The starting design is an antibody Fv set against strands and loops of a methionine–tRNA ligase from the Patescibacteria group.

Target: MTIKQKPNVSYDDFLKLDLRVGTIVSADDLENSNKLIKMIVDDGGDKRQIIAGIKKQYKVEDLVGKQVVFIANLEPREIAGLVSNGMILASHTGDDLPVVLIPERAVPDGSQIS

Starting design: VH: EVQLQQSGPELVQPGASVKISCKTSGYTFTDKYMHWVKQSHGKSLEWIGGIDPEDGEASYKQSFKDKATLTVDKSSSTAYMELNSLTSEDSAVYYCATSLFGYWGQGTLVTVSA VL: DILLTQSPAILSVSPGERVSFSCRASQSLSNYFHWFQQRINGSPRLLIEYVNKLRSGIPSRFSGSGSGTDFTLTINSVESEDIADYYCQQDLGIVKTFGSGTKLEIK

Here is the predicted structure of the unmutated complex.
């Protein structure tokens, strides 16, 4: 199966994204959802709340301590009534089967990605 | 620009119900969570609840769960709040507000006659 | 629910004075904390989001600071148009709460 390529973006447009590594320092199930997990992500300077639909693939106890790749400057959104600041990057293979992106080896929290 | 236009003032008798509308424009209705807030005369702001217009799921402050019902109509980009079993303590100005309370309606005065 | 305690209830100052509004939370909020202004006969207006980020169109004399449970709104030099009620608000969880408000009066 071939996925169509999105239109080209400029390098300047790519530079607008603030992509970082952060550590999940806490995670909680959302009782009203079979898909959503609430996480606090620490990037070495800020702790932020991120809501993600990864519950089908991940348990709360397996997430705490994991480093993840996330976008820091996404406009805030309310998801299931909760504020989400940023987004954890994940691959999507098949329906409802996201896999989070992590650094290949441990790096300092707040490491920028390019 | 973003506008939230609420229905006009209501004068109602105790025990009645009232349905307040909040018609939106200037943004995609289903993109933003909608909040409802009560302000009694001379008193602070009190969050009633909120609703995700995409799926119609609502959350309520515990004290309002039996008082208020939140709904949406996607086709008219309008959110609604129904207040039931009105008493004099329900007399207040009621506001709708967008996600993150970024934009507010003009308020709807509800007066429950003594 | 997370309680927000605002103090004082009323601030009465002369034009040009620096004024500060205090808000204390019953638990740590991180930066899920915001300030609103409500002029007489008006709807609330978002002034400062995420503790210290000034909303577009708000004069630079307004600023916010604080962390954890203690937060401050400051007007560097009060103007007559700043006569209003000021509310703090938290949105850490699903249930949102507002403080009781501080009324700013000009002597």
């Amino acid at each position: 199966m071939t996925i169509k390529q999105k239109p080209n973006v400029s390098y300047d447009d790519f530079l607008k994204l603030d992509l970082r590594v952060g550590t999940i320092v806490s995670a909680d199930d959302l009782e009203n959802s079979n898909k959503l997990i609430k996480m606090i992500v620490d990037d070495g300077g800020d702790k932020r709340q991120i809501i993600a639909g990864i519950k089908k693939q991940y348990k709360v106890e397996d997430l705490v301590g994991k480093q993840v790749v996330f976008i820091a400057n996404l406009e805030p959104r309310e998801i299931a009534g909760l504020v989400s600041n940023g987004m954890i990057l994940a691959s999507h293979t098949g329906d409802d089967l996201p896999v989070v992106l992590i650094p290949e080896r441990a790096v300092p929290d707040g490491s920028q990605i390019s | 620009e973003v506008q939230l236009q609420q229905s006009g003032p209501e004068l109602v008798q105790p025990g009645a119900s009232v349905k307040i509308s909040c018609k939106t424009s200037g943004y995609t209705f289903t993109d933003k969570y909608m909040h409802w807030v009560k302000q009694s005369h001379g008193k602070s702001l009190e969050w009633i609840g909120g609703i995700d217009p995409e799926d119609g799921e609502a959350s309520y402050k515990q004290s309002f769960k039996d008082k208020a019902t939140l709904t949406v109509d996607k086709s008219s980009s309008t959110a609604y709040m129904e207040l039931n079993s009105l008493t004099s303590e329900d007399s207040a100005v009621y506001y709708c507000a967008t996600s993150l309370f970024g934009y507010w309606g003009q308020g709807t005065l509800v007066t429950v006659s003594a | 629910d997370i309680l927000l305690t605002q103090s004082p209830a009323i601030l009465s100052v002369s034009p040009g004075e620096r004024v500060s509004f205090s808000c204390r939370a019953s638990q740590s909020l991180s930066n899920y904390f915001h300030w609103f202004q409500q002029r007489i006969n008006g709807s609330p207006r978002l002034l400062i989001e995420y503790v210290n980020k000034l909303r577009s169109g708000i004069p630079s004399r307004f600023s916010g600071s604080g962390s954890g449970t203690d937060f401050t709104l400051t007007i560097n030099s009060v103007e007559s148009e700043d006569i209003a009620d000021y509310y703090c608000q938290q949105d850490l969880g699903i249930v949102k709460t507002f403080g009781s408000g501080t009324k700013l009066e000009i002597k």

Numbering runs sequentially along each chain. All structures and binding outcomes here come from computation, and none from measurement.

The target's E78 makes hydrogen bonds with VH H35, S99 and the L100 backbone, plus a salt bridge with VL K96. VH Y33 rests against the target's E78 and G81, and VH L100 against P76, E78 and V83. VL Y32 and Y50 both hydrogen-bond to the target's N85. Each round modifies the incumbent, the best design so far.

What follows from L to Y at VH position 100 and I to L at VL position 94?

Prediction: The pair ranks far worse and is dropped. No reliable binding arrangement emerges. Tyrosine may be too bulky for leucine's place beside the target's P76 and V83, but the VL substitution, next to target L82, could contribute.

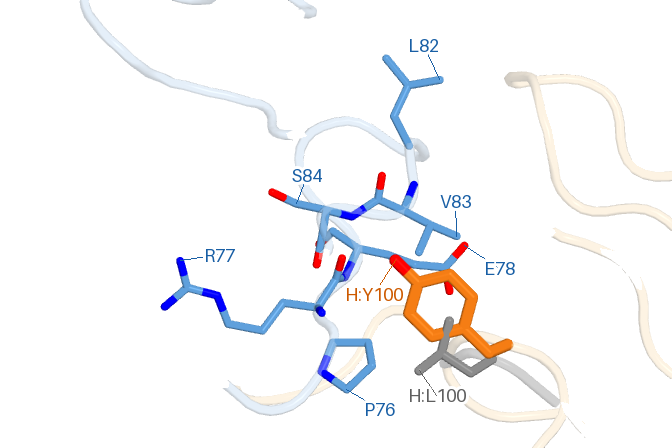
L to Y at VH position 100, overlaid on the earlier pose near target P76, E78 and V83, with the old side chain gray, the new orange and target residues blue. Dashes in these pictures mark polar contacts in a single prediction; a bond that most other predictions lack is treated as absent in the text.

How about H to A at VH position 35 with L to V at VH position 100?

Prediction: This is computed to be strongly unfavorable, and the complex cannot be placed with confidence. Alanine cannot supply histidine's hydrogen bond to the target's E78, and valine has less reach than leucine. Either might matter.

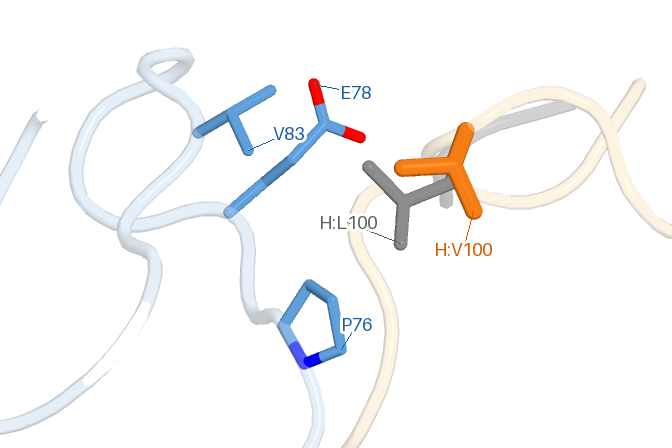
L to V at VH position 100, overlaid on the earlier pose near target P76, E78 and V83.

What does Y to F at VL position 50 do?

Prediction: It ranks about level, so the incumbent stays. The hydrogen bond to the target's N85 goes, while the ring lies against P76, V83 and N85, suggesting a dispensable hydroxyl. VL D91 now sits near the target's similarly charged E78.

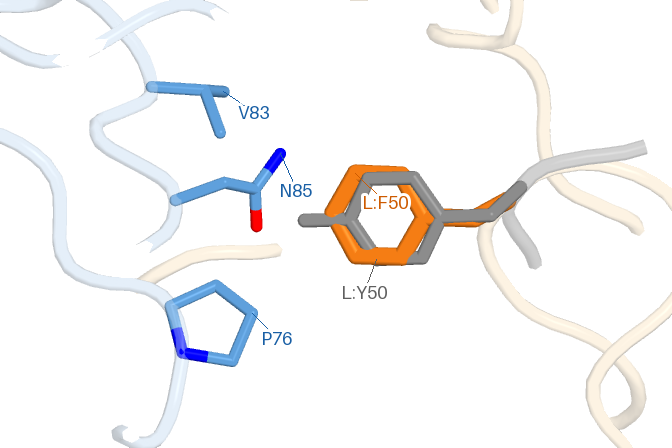
Y to F at VL position 50, with target P76, V83 and N85.

What if VL takes Y to L at position 32, G to F at 93, I to N at 94 and K to N at 96?

Prediction: The set is predicted to be severely damaging, leaving no dependable pose. Leucine cannot reproduce tyrosine's hydrogen bonds to the target's N85 and Q49 backbone, and asparagine at 96 lacks the charge to pair with E78. No single substitution can be blamed.

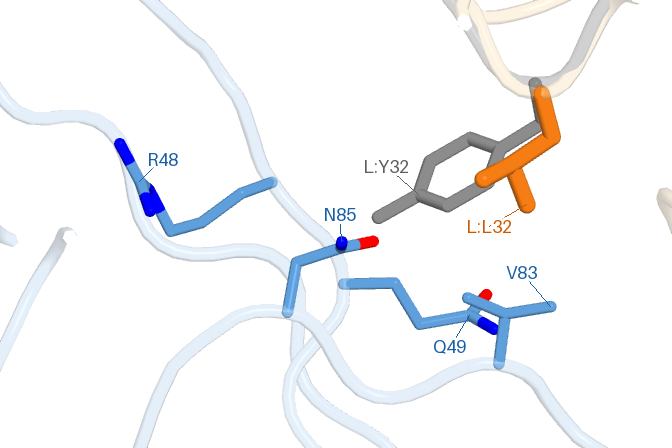
Y to L at VL position 32, overlaid on the earlier pose near target Q49, V83 and N85.

How does S to F at VL position 30 fare?

Prediction: It ranks better and becomes the incumbent. In this CDR-L1 position, serine only grazes the target's K47, whereas phenylalanine lies against both I40 and K47. The ring probably covers nonpolar surface, including lysine's hydrocarbon stem, that serine leaves exposed.

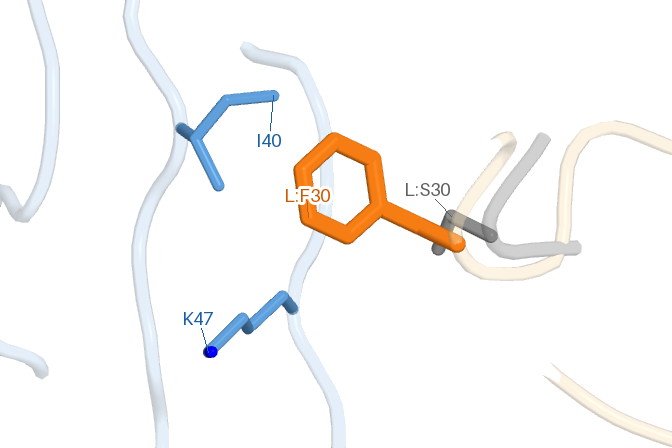
S to F at VL position 30, with target I40 and K47.

What comes of Y to F at VH position 33 and L to D at VL position 92?

Prediction: Together they rank much worse and are discarded. VH F33 still meets the target's E78 and G81, but VL 92 loses its backbone hydrogen bond to Q49 and only brushes L82. VL D91 also lies near the target's E78. The lost bond and added acid are plausible causes, though the missing hydroxyl may count too.

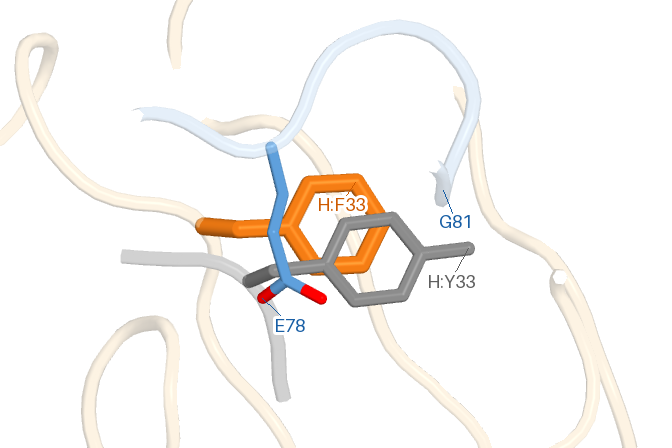
Y to F at VH position 33, with target E78 and G81.

And Y to H at VH position 33 with K to Y at VL position 96?

Prediction: The result is computed to be highly unfavorable, with no trustworthy pose. Both original residues meet the target's E78 and G81. A smaller ring and the loss of a positive charge may undermine that shared site.

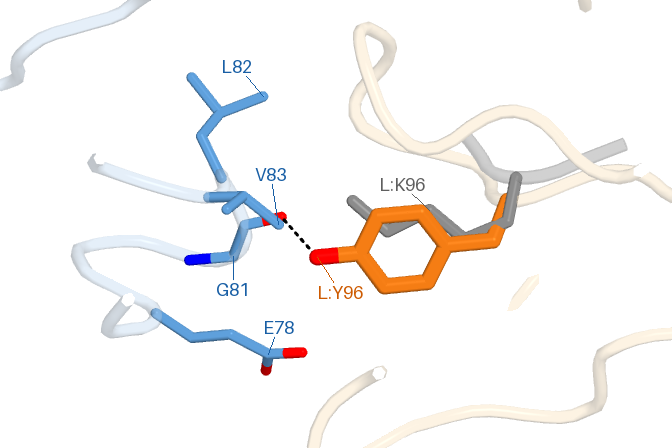
K to Y at VL position 96, with target E78, G81, L82 and V83.

What happens with F to Q at VL position 30 and G to Q at VL position 93?

Prediction: This variant ranks far below the incumbent. VL Q30 gives up the ring's contact with the target's I40 and K47, while VL Q93, like glycine, only skims G81 and L82. Contacts with the target's E78 and N85 also fall away, suggesting a wider disturbance.

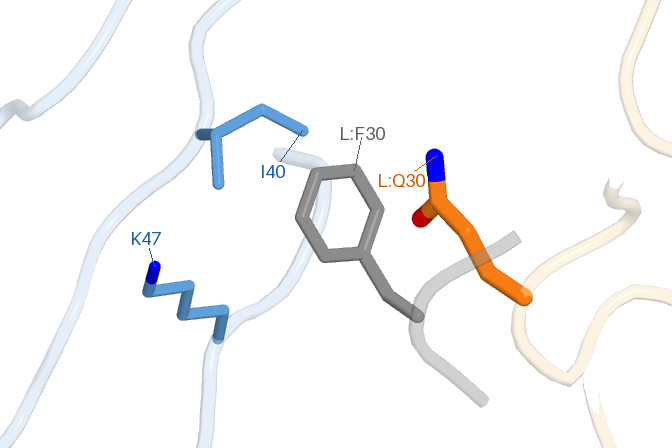
F to Q at VL position 30, with target I40 and K47.

Consider Y to T at VH position 33 with, in VL, F to W at 30, Y to D at 32 and Y to M at 50. What results?

Prediction: The combination is predicted to be very damaging and is set aside. VL W30 still covers the target's I40 and K47, and VL M50 touches P76 and N85. VL D32 keeps a hydrogen bond to N85 but loses the target's R48, Q49 and V83. VH T33 no longer reaches G81, and VH L100 parts from E78. Shrinking the aromatic residues probably sacrifices too much contact.

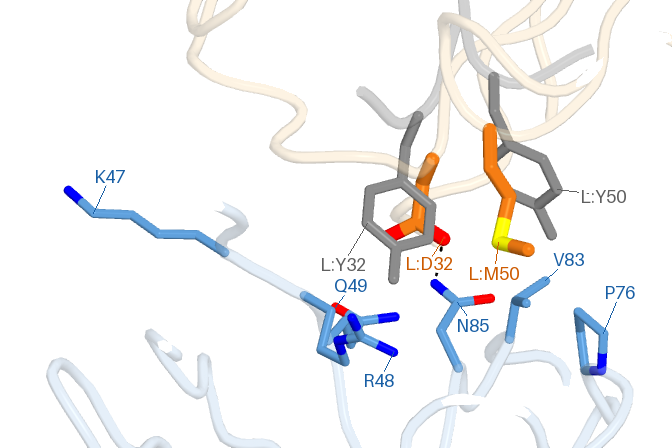
Y to D at VL position 32 and Y to M at 50, with target Q49, P76, V83 and N85.

What about Y to R at VH position 33 with, in VL, Y to E at 32, D to E at 91 and L to F at 92?

Prediction: It ranks far worse, and no credible complex forms in the model. Flexible charged chains may be poor replacements for rings lying against the target's G81 and V83, although the individual effects cannot be separated.

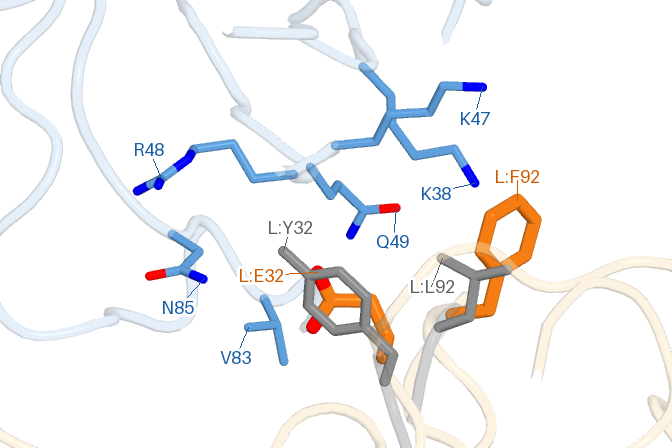
Y to E at VL position 32 and L to F at 92, with target K38, Q49, V83 and N85.

Where do N to E at VL position 31 and L to H at VL position 92 lead?

Prediction: They are computed to be strongly unfavorable and are not kept. Asparagine scarcely meets the target's K47. Glutamate lies against it and hydrogen-bonds to its backbone, but approaches the negative D46. The VL 92 backbone switches partners from the target's Q49 to K38. Repulsion or that shift may outweigh the new contacts.

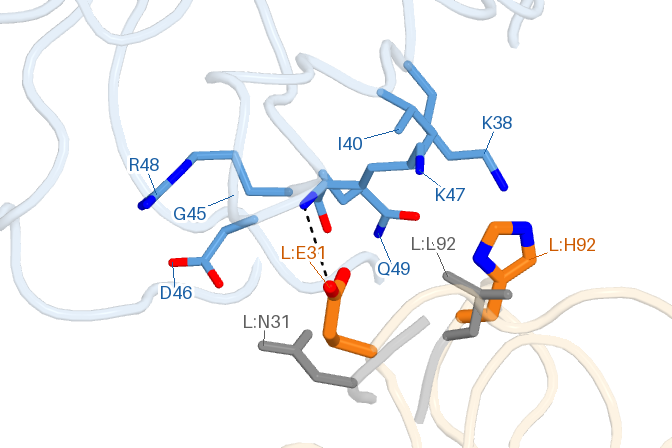
N to E at VL position 31 and L to H at 92, with target K38, D46, K47 and Q49.

What is the effect of D to I at VL position 91 and G to D at VL position 93?

Prediction: The pair is predicted to be advantageous and joins VL F30 in the new incumbent. In CDR-L3, isoleucine touches the target's V83 as aspartate does, while D93 stays at the fringe of G81 and L82. A nonpolar residue plausibly suits V83 better and removes a charge near E78, but neither substitution is tested alone.

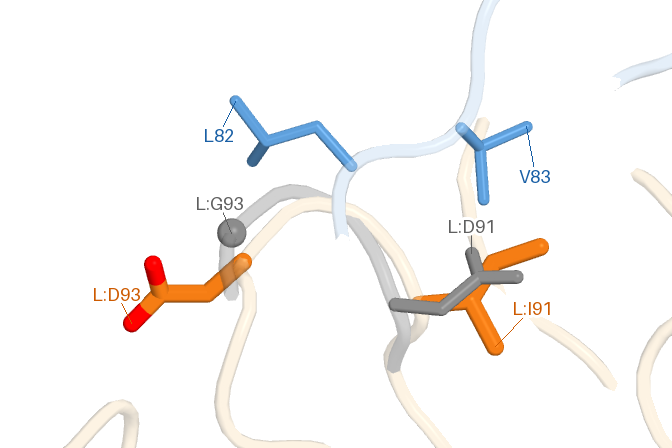
D to I at VL position 91 and G to D at 93, with target L82 and V83.

What if VH takes S to G at position 99 and L to I at 100, while VL takes Y to F at 50 and I to R at 94?

Prediction: This ranks better, and all four carry forward. VH I100 adds the target's P76 and R77 to the incumbent's contacts with E78 and V83. VH 99 has no stable contact before or after. VL F50 trades its N85 hydrogen bond for contact with P76 and V83. VL R94 leaves the target's L82, stays against G81 and hydrogen-bonds to the A80 backbone. Fuller coverage may explain the gain, with the credit unresolved.

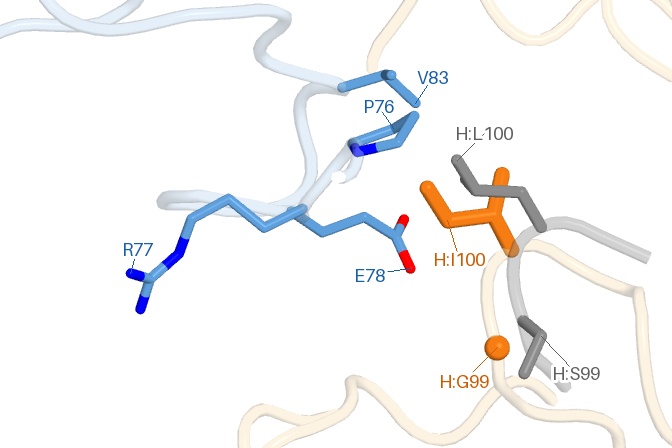
L to I at VH position 100 and S to G at 99, with target P76, R77, E78 and V83.

How does K to E at VH position 32 compare?

Prediction: The ranking is essentially unchanged, and lysine stays. Neither residue consistently touches the target, which probably explains why reversing this CDR-H1 charge matters little.

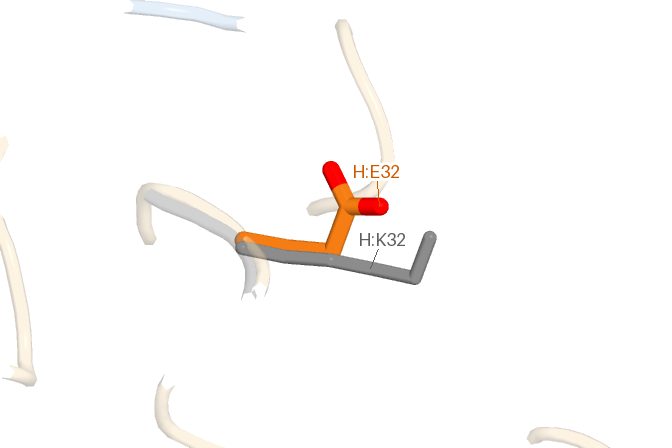
K to E at VH position 32, with no target residue close enough to draw.

What does I to K at VH position 100 bring?

Prediction: It is computed to be sharply unfavorable, so isoleucine remains. Lysine hydrogen-bonds to the target's P76 backbone and touches E78 and V83, but loses R77 and forms no salt bridge with E78. VH Y33 also loses a hydrogen bond to the target's G81 backbone. Confining a charge against this largely nonpolar patch is probably costly.

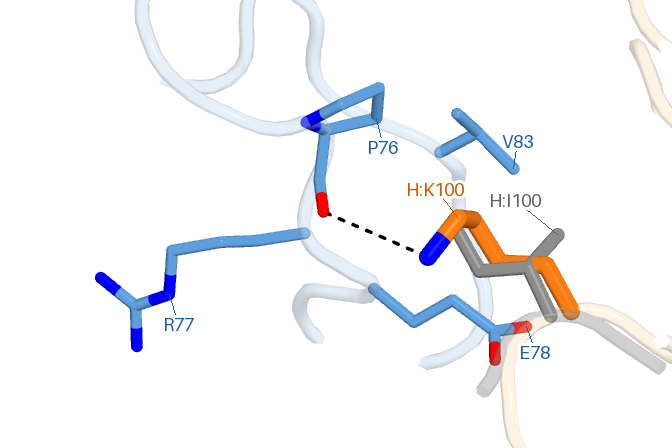
I to K at VH position 100, with target P76, R77, E78 and V83.

And I to V at VL position 91?

Prediction: It is predicted to be tolerated, ranking about the same, and the incumbent stands. Both side chains rest against the target's V83, so isoleucine's extra carbon appears unnecessary.

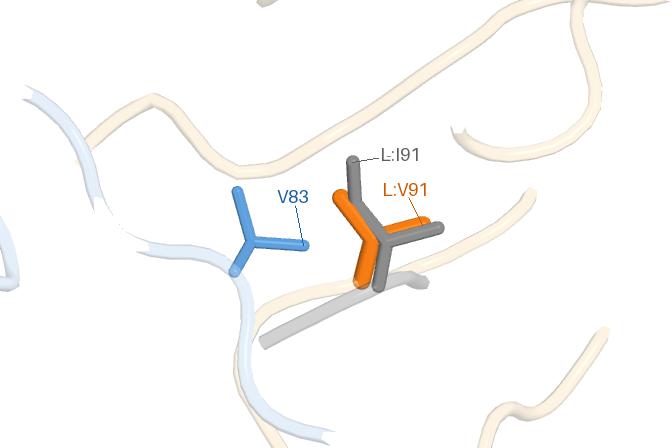
I to V at VL position 91, with target V83.

The best design overall combines VH G99 and I100 with VL F30, F50, I91, D93 and R94. It ranks far better than the start, with a confidently predicted interface.

Final design: VH: EVQLQQSGPELVQPGASVKISCKTSGYTFTDKYMHWVKQSHGKSLEWIGGIDPEDGEASYKQSFKDKATLTVDKSSSTAYMELNSLTSEDSAVYYCATGIFGYWGQGTLVTVSA VL: DILLTQSPAILSVSPGERVSFSCRASQSLFNYFHWFQQRINGSPRLLIEFVNKLRSGIPSRFSGSGSGTDFTLTINSVESEDIADYYCQQILDRVKTFGSGTKLEIK

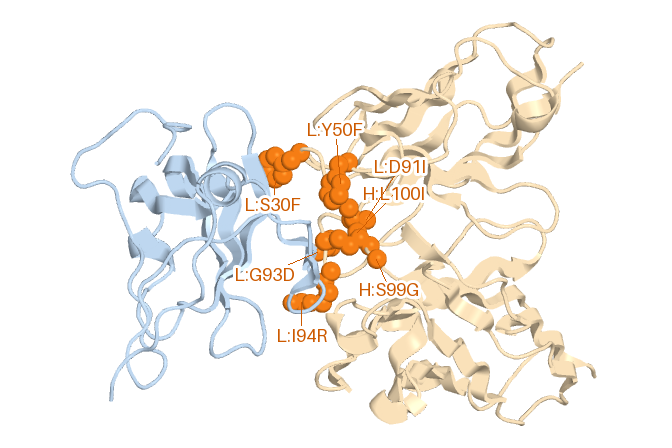
The final complex, with the target pale blue, the binder pale orange and side chains differing from the start as orange spheres.

Against this target, the predictions favor nonpolar coverage alongside well-placed hydrogen bonds. The target's I40 and K47 suit an aromatic ring at VL 30. Its P76 and V83 patch suits isoleucine at VH 100, a ring at VL 50 and isoleucine or valine at VL 91.

The favored design keeps VH Y33 and H35 against the target's E78, and VL Y32 and the L92 backbone bonded to Q49, with Y32 also reaching N85. VL R94 and K96 donate hydrogen bonds to the target's backbone at A80 and G81, respectively.

The clearest thing to avoid is lysine at VH 100. With less certainty, because these substitutions come in groups, the predictions also discourage acids near the target's D46 or E78 and replacing VH Y33 or VL Y32, L92 or K96.